Student: The target is a flavin oxidoreductase from Actinomycetes: MTTAPHPSEPDRDVAHPAEAASLDGALDRESFGALFRRHPAGVAVVTLLDDGVPVGFTATSVISVSAQPAVLAFSINDTSSSWPAVSRAESVTINLLAADQRQVSTVFATSGVDRFAQADWQQLPTGEPVLRGTSGWISGHVLQRVPAGGSHLVLVAADRAQVFDAEPLVYRNRAYHQLIEYEI

The starting minibinder is: SKKLTPEEREALIKALPRQMQVLQIMAKLNAQRLETIKDLQEQVKNAKDPKERKALTEFLMENIDSHRNDMKNHEEEVGRRIADVKLLQ

Folding the sequences together gives this model.
Amino acid sequence: MTTAPHPSEPDRDVAHPAEAASLDGALDRESFGALFRRHPAGVAVVTLLDDGVPVGFTATSVISVSAQPAVLAFSINDTSSSWPAVSRAESVTINLLAADQRQVSTVFATSGVDRFAQADWQQLPTGEPVLRGTSGWISGHVLQRVPAGGSHLVLVAADRAQVFDAEPLVYRNRAYHQLIEYEI
Amino acid sequence: SKKLTPEEREALIKALPRQMQVLQIMAKLNAQRLETIKDLQEQVKNAKDPKERKALTEFLMENIDSHRNDMKNHEEEVGRRIADVKLLQ
């Protein structure tokens, strides 16, 4: 015999399938978030200069859009402390984090810290900050910033890239993972 | 006018067609954004629910602000490509 949770208690253990099935309104925030937390994502840090000052933030939204021309996208929340810099940016670098870079991911997701003082980074000849030790990076210029529901989708034409022999960092269910290849 | 090394000249010639393609993409995206802004202006004008009107106005303003920055970025890219062409002449 089970009793319903007390109204004042958290019930985050309870699934909400009825909300996920509703088509008369927009999918609610909690159902949307619950689905996407389960979807694995590569972890990146977006870095840029804003009036000579390095800016960077952790993103799990980087996608390949086109190979020819080379175009990628990422999203950024309008409430991010980095959004003002991104809104003005001519160019950015996408740093694909390596499996051993969980601390880098956490630093660039933490408000109120000096992120670049804690990071191992250098500048490209064009000035953009680049993180060391990554799985790779792509530098490019912003094509368009598209408002979308309290965030912006940022399209980037890729100009330069480097690939390194490090395995990628993955994020799922609010936890970091590394990839394990299937054996035959 | 500055002289390019043979290596710099070759790299520029190779990159220029893709860079021109990117300018065309920017121009198309900016034109489409303008149409989105016009549509949003009409939606704001016709919105009767105050909560909906407020949300549409905020979205409209975000699109206008982003458009201004994207137009500025496009203008600067055009300038860079003009400078590149002059170096090749």
């Amino acid at each position: 015999m089970t009793t319903a949770p007390h109204p004042s208690e958290p019930d985050r253990d309870v699934a909400h399938p009825a909300e996920a099935a509703s088509l008369d309104g927009a999918l609610d925030r909690e159902s949307f978030g619950a689905l996407f937390r389960r979807h694995p994502a590569g972890v990146a840090v977006v870095t840029l200069l804003d009036d000579g000052v390095p800016v960077g933030f952790t993103a799990t939204s980087v996608i390949s859009v086109s190979a020819q021309p080379a175009v990628l996208a990422f999203s950024i929340n309008d409430t991010s402390s980095s959004w003002p810099a991104v809104s003005r940016a001519e160019s950015v670098t996408i740093n694909l984090l390596a499996a051993d870079q969980r601390q880098v991911s956490t630093v660039f997701a933490t408000s109120g810290v000096d992120r670049f003082a804690q990071a191992d980074w250098q500048q490209l000849p064009t000035g953009e900050p680049v993180l060391r030790g990554t799985s790779g990076w792509i530098s490019g210029h912003v094509l368009q910033r598209v408002p979308a529901g309290g965030s912006h989708l940022v399209l980037v034409a890729a100009d330069r890239a480097q690939v390194f022999d490090a395995e990628p960092l993955v994020y799922r269910n609010r936890a970091y993972h590394q990839l394990i290849e299937y054996e035959i | 006018s500055k002289k390019l090394t043979p290596e710099e000249r070759e790299a520029l010639i190779k990159a220029l067609p893709r860079q021109m393609q990117v300018l065309q993409i920017m121009a198309k995206l900016n034109a489409q954004r303008l149409e989105t802004i016009k549509d949003l202006q009409e939606q704001v004008k016709n919105a009767k629910d105050p909560k909906e009107r407020k949300a549409l106005t905020e979205f409209l303003m975000e699109n206008i602000d982003s458009h201004r920055n994207d137009m500025k970025n496009h203008e600067e890219e055009v300038g860079r490509r003009i400078a590149d062409v002059k170096l090749l002449q």

Tutor: All structures and binding effects here are computed rather than measured, so they may be mistaken.

Student: What is the predicted binding consequence of changing the binder's Asn63 to Phe and Asn69 to Gln?

Tutor: Decline. In the start, which remains our reference, Asn63 rests against target Pro147 and Asn69 hydrogen-bonds to the backbone of target Ser87. The variant cannot be placed reliably, so its new contacts are unknown.

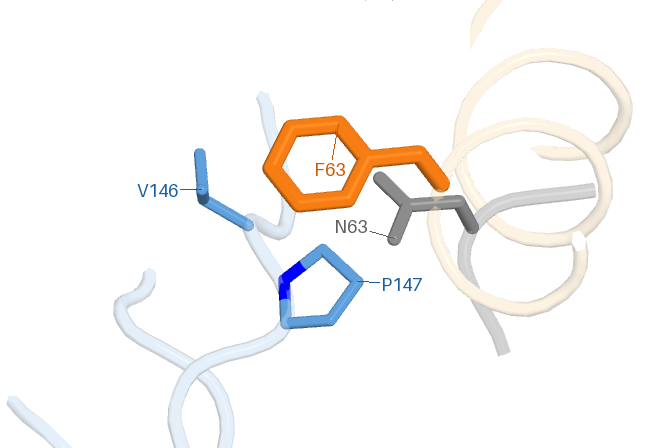
Binder Asn63 to Phe near target Val146 and Pro147, with the old side chain gray, the new one orange and target residues blue. Dashes in these pictures mark polar contacts in a single prediction; only those that persist from model to model count as bonds in the text.

Student: Is modelled binding stronger or weaker with Asn69 to His and Asp70 to Asn?

Tutor: Much weaker. Binder Asp70 lies against target Gln144 and engages target Arg145 through a salt bridge and a hydrogen bond to its backbone. Asn has a similar shape but no charge, which may matter, although Asn69 also changes and the variant's position is uncertain.

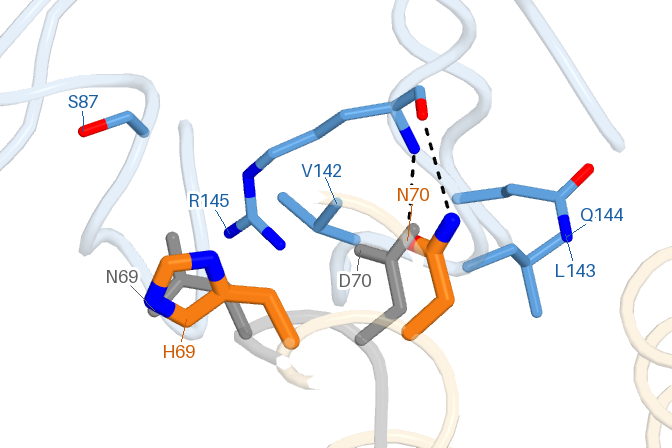
Binder Asp70 to Asn and Asn69 to His, with target Ser87, Gln144 and Arg145.

Student: How does the variant with Gln21 to Ile and Asn69 to Phe fare against the reference?

Tutor: It is predicted to fare worse. Binder Gln21, on the first helix, normally touches target Pro69. On the second helix, a Phe side chain cannot reproduce Asn69's hydrogen bond, a possible cost, but there is no dependable model of the new contacts.

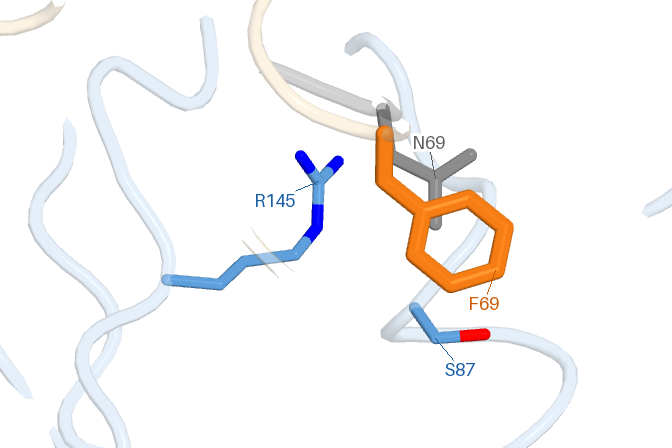
Binder Asn69 to Phe beside target Ser87 and Arg145.

Student: Do Asn69 to Ser and Asp70 to Gly improve binding?

Tutor: No, they bring a large predicted regression, with no settled binding arrangement. Gly removes the carboxylate that pairs with target Arg145, and its flexibility may also loosen the binder's second helix.

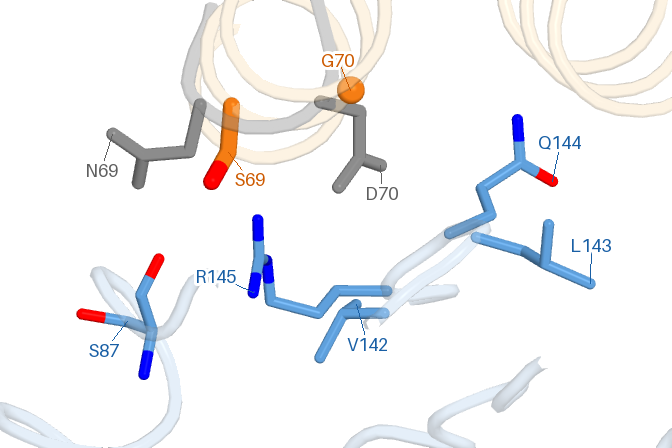
Binder Asp70 to Gly and Asn69 to Ser, overlaid on the reference pose near target Ser87, Gln144 and Arg145.

Student: Are Glu62 to Phe and Asn69 to Thr expected to enhance or reduce affinity?

Tutor: They are expected to reduce it greatly. Binder Glu62 leans on target Pro147 near the like-charged target Asp78. Removing that repulsion sounds helpful, but it comes with a bulky ring and a β-branched Thr, which helices tend to disfavor. The pose is too uncertain to reveal a cause.

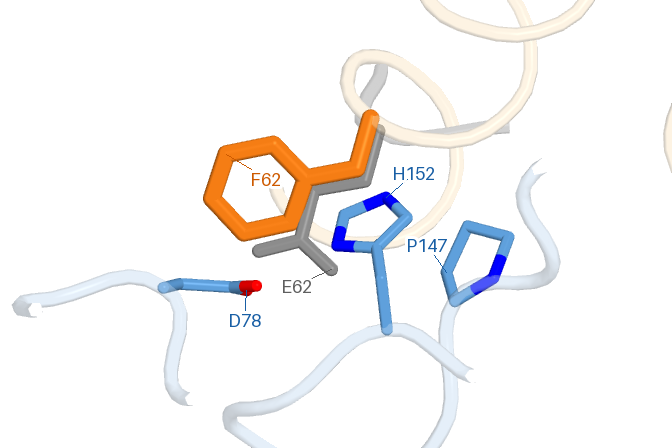
Binder Glu62 to Phe among target Asp78, Pro147 and His152.

Student: Do Ile25 to Leu and Glu76 to Ser sacrifice binding strength?

Tutor: No, predicted strength improves greatly, and this variant becomes the reference. Binder Glu76 sits near target Glu90, acid against acid, whereas Ser76 hydrogen-bonds to it. Binder Ile25 presses against target Pro69 and Leu143, while Leu25 only grazes those and Val71. Binder Met26 also gains contact with target His141. Trading repulsion for a hydrogen bond is a plausible explanation, but neither replacement is tested alone.

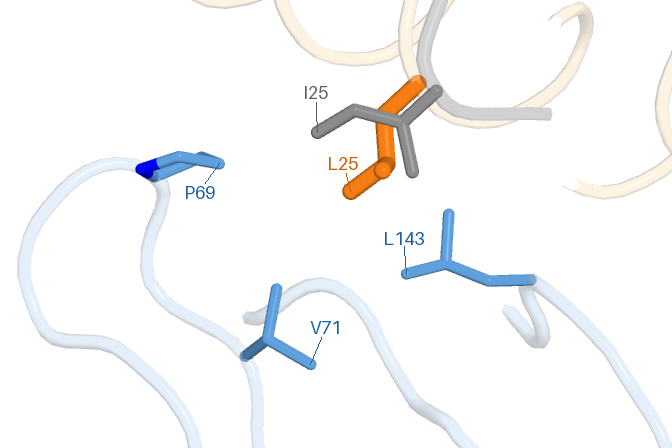
Binder Ile25 to Leu with target Pro69, Val71 and Leu143.

Student: What word sums up the predicted effect of Arg33 to Gln with Ser66 to Ala?

Tutor: Decline, and a steep one. Binder Arg33 lies along target Gln144 and hydrogen-bonds to the backbone of target Arg145. Binder Ser66 bonds to that backbone too, and to target His152. The variant has no reliable pose, but Gln's shorter reach and Ala's missing hydroxyl could both undo these bonds.

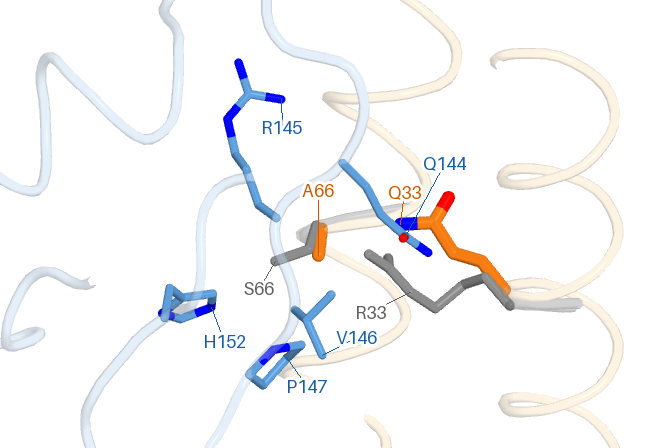
Binder Ser66 to Ala and Arg33 to Gln near target Gln144, Arg145 and His152.

Student: Stronger or weaker with Val22 to Asn and Arg33 to Ser?

Tutor: Much weaker, by prediction. Binder Val22 meets target His141 and Ala157, while the polar Asn keeps only His141. Ser33 just brushes target Gln144 and appears too short to bond to the Arg145 backbone. Either loss could contribute.

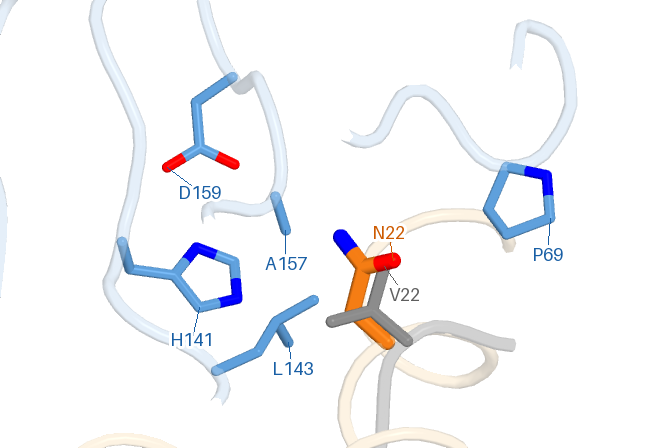
Binder Val22 to Asn with target His141, Leu143 and Ala157.

Student: How does Asn69 to His with Asn73 to Asp compare with the reference?

Tutor: It fares far worse in the prediction. Binder Asn73 hydrogen-bonds to the target backbone at Ala89 and Val142. Asp gives up those bonds and brings a negative charge near target Glu90, though it forms a salt bridge with target Arg145. Binder His69 loses the bond to target Ser87, and binder Val22 and Met26 leave target His141. A new salt bridge apparently cannot pay for all that.

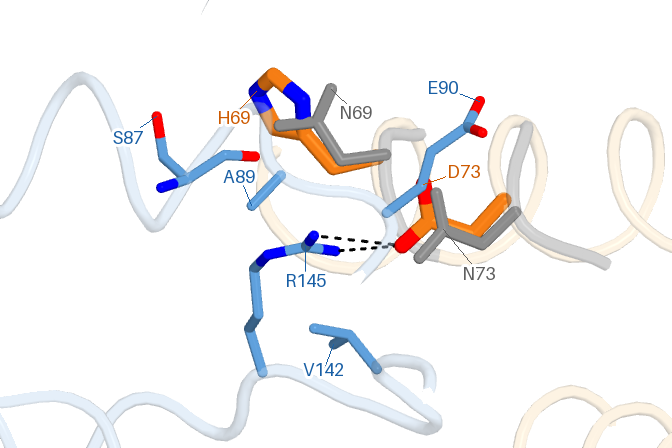
Binder Asn73 to Asp and Asn69 to His near target Ser87, Glu90, Val142 and Arg145.

Student: Is the variant with Ser66 to Trp and Arg80 to Lys an improvement?

Tutor: No, it is a large computed regression, without a trustworthy pose. Trp may be too big for the place where Ser66 fits against target Arg145 and His152. Binder Arg80 forms a salt bridge with target Glu90, and Lys keeps the charge but alters the reach and geometry.

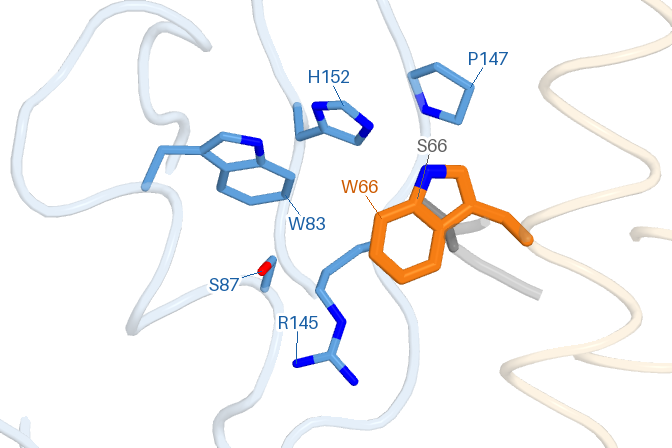
Binder Ser66 to Trp among target Trp83, Arg145, Pro147 and His152.

Student: Should Phe59 to Glu and Asn73 to Ser enhance affinity or reduce it?

Tutor: They are expected to reduce it. Binder Phe59 rests on target Pro147, a favorable pairing of rings, whereas Glu finds no lasting contact. Ser73 hydrogen-bonds to target Arg145 in place of Asn's backbone bonds, which seems insufficient compensation.

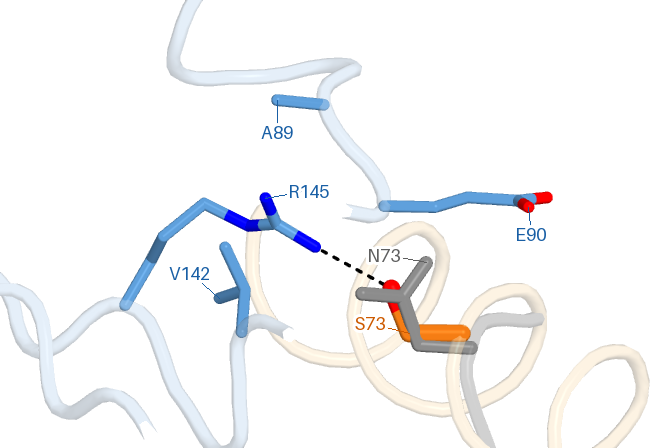
Binder Asn73 to Ser with target Ala89, Glu90, Val142 and Arg145.

Student: Is strength sacrificed by Gln21 to Arg and Asp70 to Pro?

Tutor: Yes, a great deal of predicted strength. Pro cannot form Asp70's salt bridge with target Arg145 and, lacking a backbone NH, probably disrupts the helix. The variant's placement is unclear, so Arg21's role is unknown.

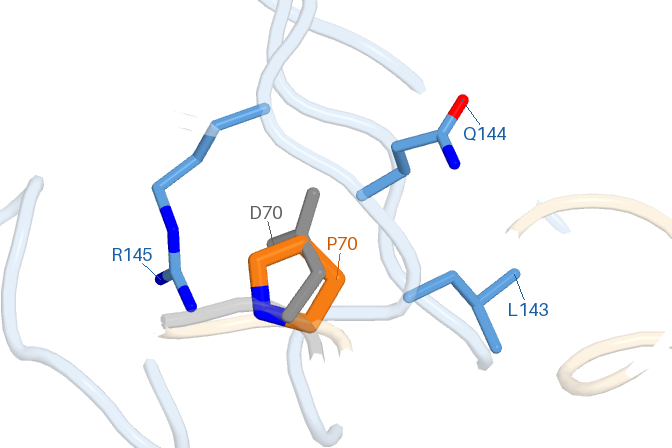
Binder Asp70 to Pro, overlaid on the reference pose beside target Leu143, Gln144 and Arg145.

Student: Briefly, what is the modelled consequence of Gln21 to Met and Arg33 to Gln?

Tutor: A large decline. Met21 preserves the contact with target Pro69, but Gln33 only skims target Gln144 and Arg145, without the backbone hydrogen bond. That points toward the loss of Arg33, though it does not isolate it.

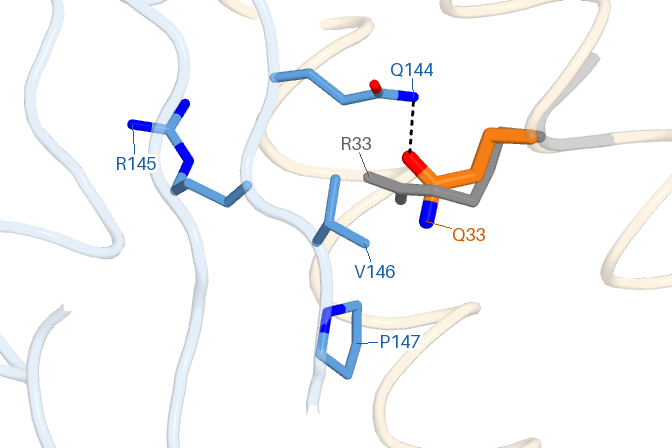
Binder Arg33 to Gln alongside target Gln144 through Pro147.

Student: Which describes Arg33 to Leu with Asp70 to His, stronger or weaker?

Tutor: Weaker, by a wide predicted margin. Both original residues hold the target's strand at Gln144 and Arg145. Leu's side chain cannot hydrogen-bond and His lacks the negative charge, so that grip probably fails, although no clear pose emerges.

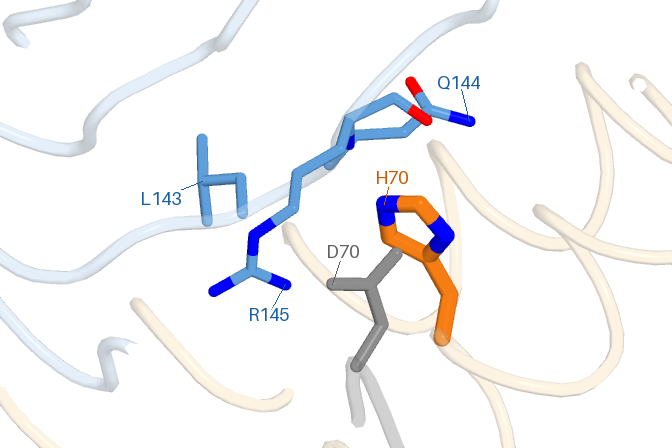
Binder Asp70 to His facing target Leu143, Gln144 and Arg145.

Student: How do Phe59 to Asp and Asp70 to Asn fare?

Tutor: Far worse than the reference, as modelled. Asp59 loses the contact with target Pro147. Asn70 still hydrogen-bonds to target Gln144 and Arg145, but the salt bridge is gone, and binder Arg33 loses its bond to the Arg145 backbone. New hydrogen bonds appear elsewhere, yet they seem a poor exchange for the charge pairing and ring contact.

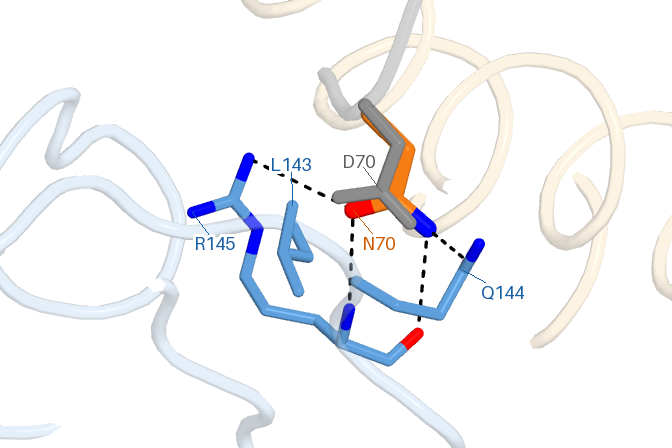
Binder Asp70 to Asn with target Leu143, Gln144 and Arg145.

Student: Do Arg18 to Lys and Met26 to Gly represent an improvement?

Tutor: Yes, a predicted improvement, and both carry forward into the new reference. Lys18 lightly touches target Gln68, where Arg has no stable contact. Gly26 gives up Met's packing against target His141 and Leu143, keeping only a faint touch on the latter. Binder Gln21 gains a hydrogen bond to target Gln68, and binder Asn30 and Arg33 bond to target Gln144. Meanwhile binder Val22 loses its packing, and binder Leu29 its backbone bond to Gln144. Removing bulk may let the first helix settle differently, but the two replacements cannot be separated.

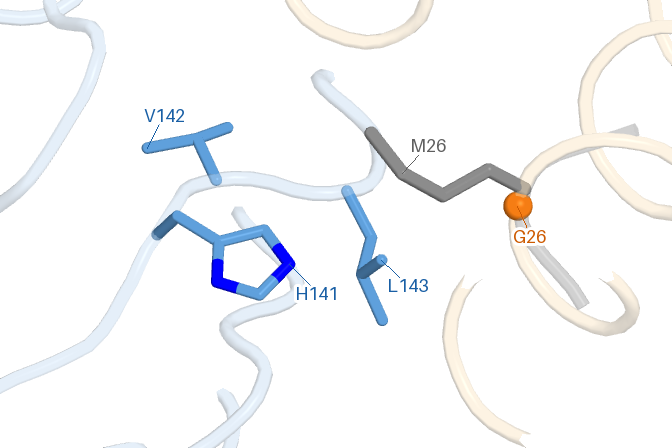
Binder Met26 to Gly opposite target His141, Val142 and Leu143.

Student: Is Gln21 to Leu with Arg33 to Ile expected to be enhancing or reducing?

Tutor: It is expected to be strongly reducing. Leu21 loses hold of target Gln68 and Pro69, and Ile33 scarcely reaches target Gln144, with none of Arg's hydrogen bonds. Binder Asn30 and Ser66 also release target Gln144 and Arg145, respectively, suggesting that these polar contacts support one another.

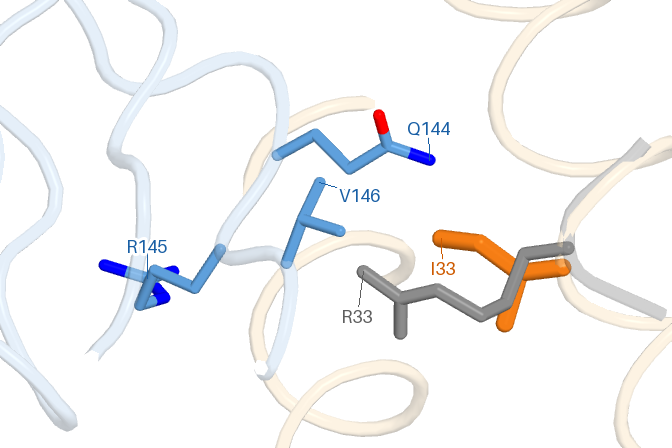
Binder Arg33 to Ile near target Gln144, Arg145 and Val146.

Student: Do Arg33 to Pro and Asp70 to Met cost binding strength?

Tutor: Yes, the computed loss is large, and the variant has no convincing placement. Pro may bend the first helix, while Met cannot replace Asp's charge against target Arg145.

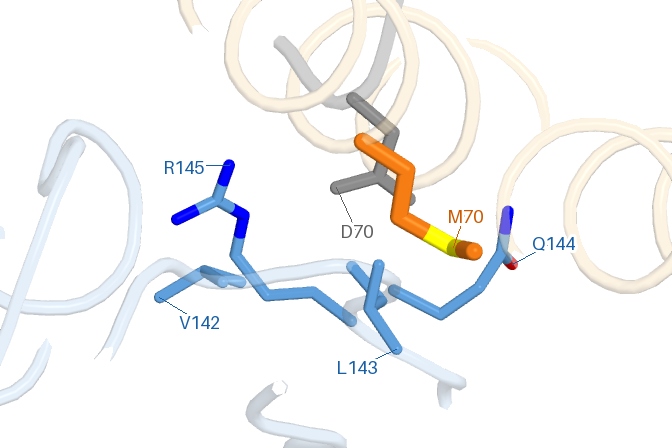
Binder Asp70 to Met, overlaid on the reference pose beside target Val142 through Arg145.

Student: Which design is best overall?

Tutor: The one combining Ile25 to Leu, Glu76 to Ser, Arg18 to Lys and Met26 to Gly. It has a confidently modelled interface and is predicted to bind far better than the start.

Its sequence is: SKKLTPEEREALIKALPKQMQVLQLGAKLNAQRLETIKDLQEQVKNAKDPKERKALTEFLMENIDSHRNDMKNHESEVGRRIADVKLLQ

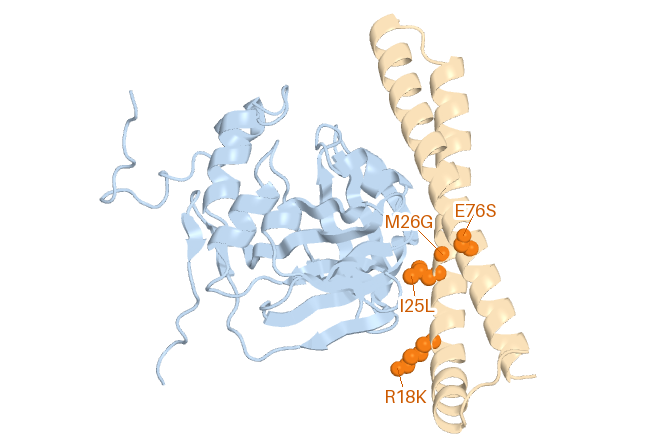
The whole final complex, with the target pale blue, the binder pale orange and side chains that differ from the start as orange spheres.

Student: What does this target want from a binder?

Tutor: The predictions favor two helices gripping the target's strand around Gln144 and Arg145. On the binder, that means a long hydrogen-bond donor like Arg33, a carboxylate like Asp70, a small hydroxyl like Ser66, and neutral amides like Asn69 and Asn73 that bond to the target's backbone. Around them, binder Leu29 covers target Leu143, binder Phe59 rests on target Pro147, and binder Gln21 and Asn30 add hydrogen bonds. Near target Glu90, the favored designs keep the binder's positive Arg80 and a neutral residue at 76, and binder position 26 can do without bulk.

Because the replacements come in pairs, these individual preferences are inferences. The predictions argue against shortening Arg33, neutralizing Asp70, crowding position 66, swapping Phe59 for an acid, putting Pro within the helices, or placing negative charge beside target Glu90.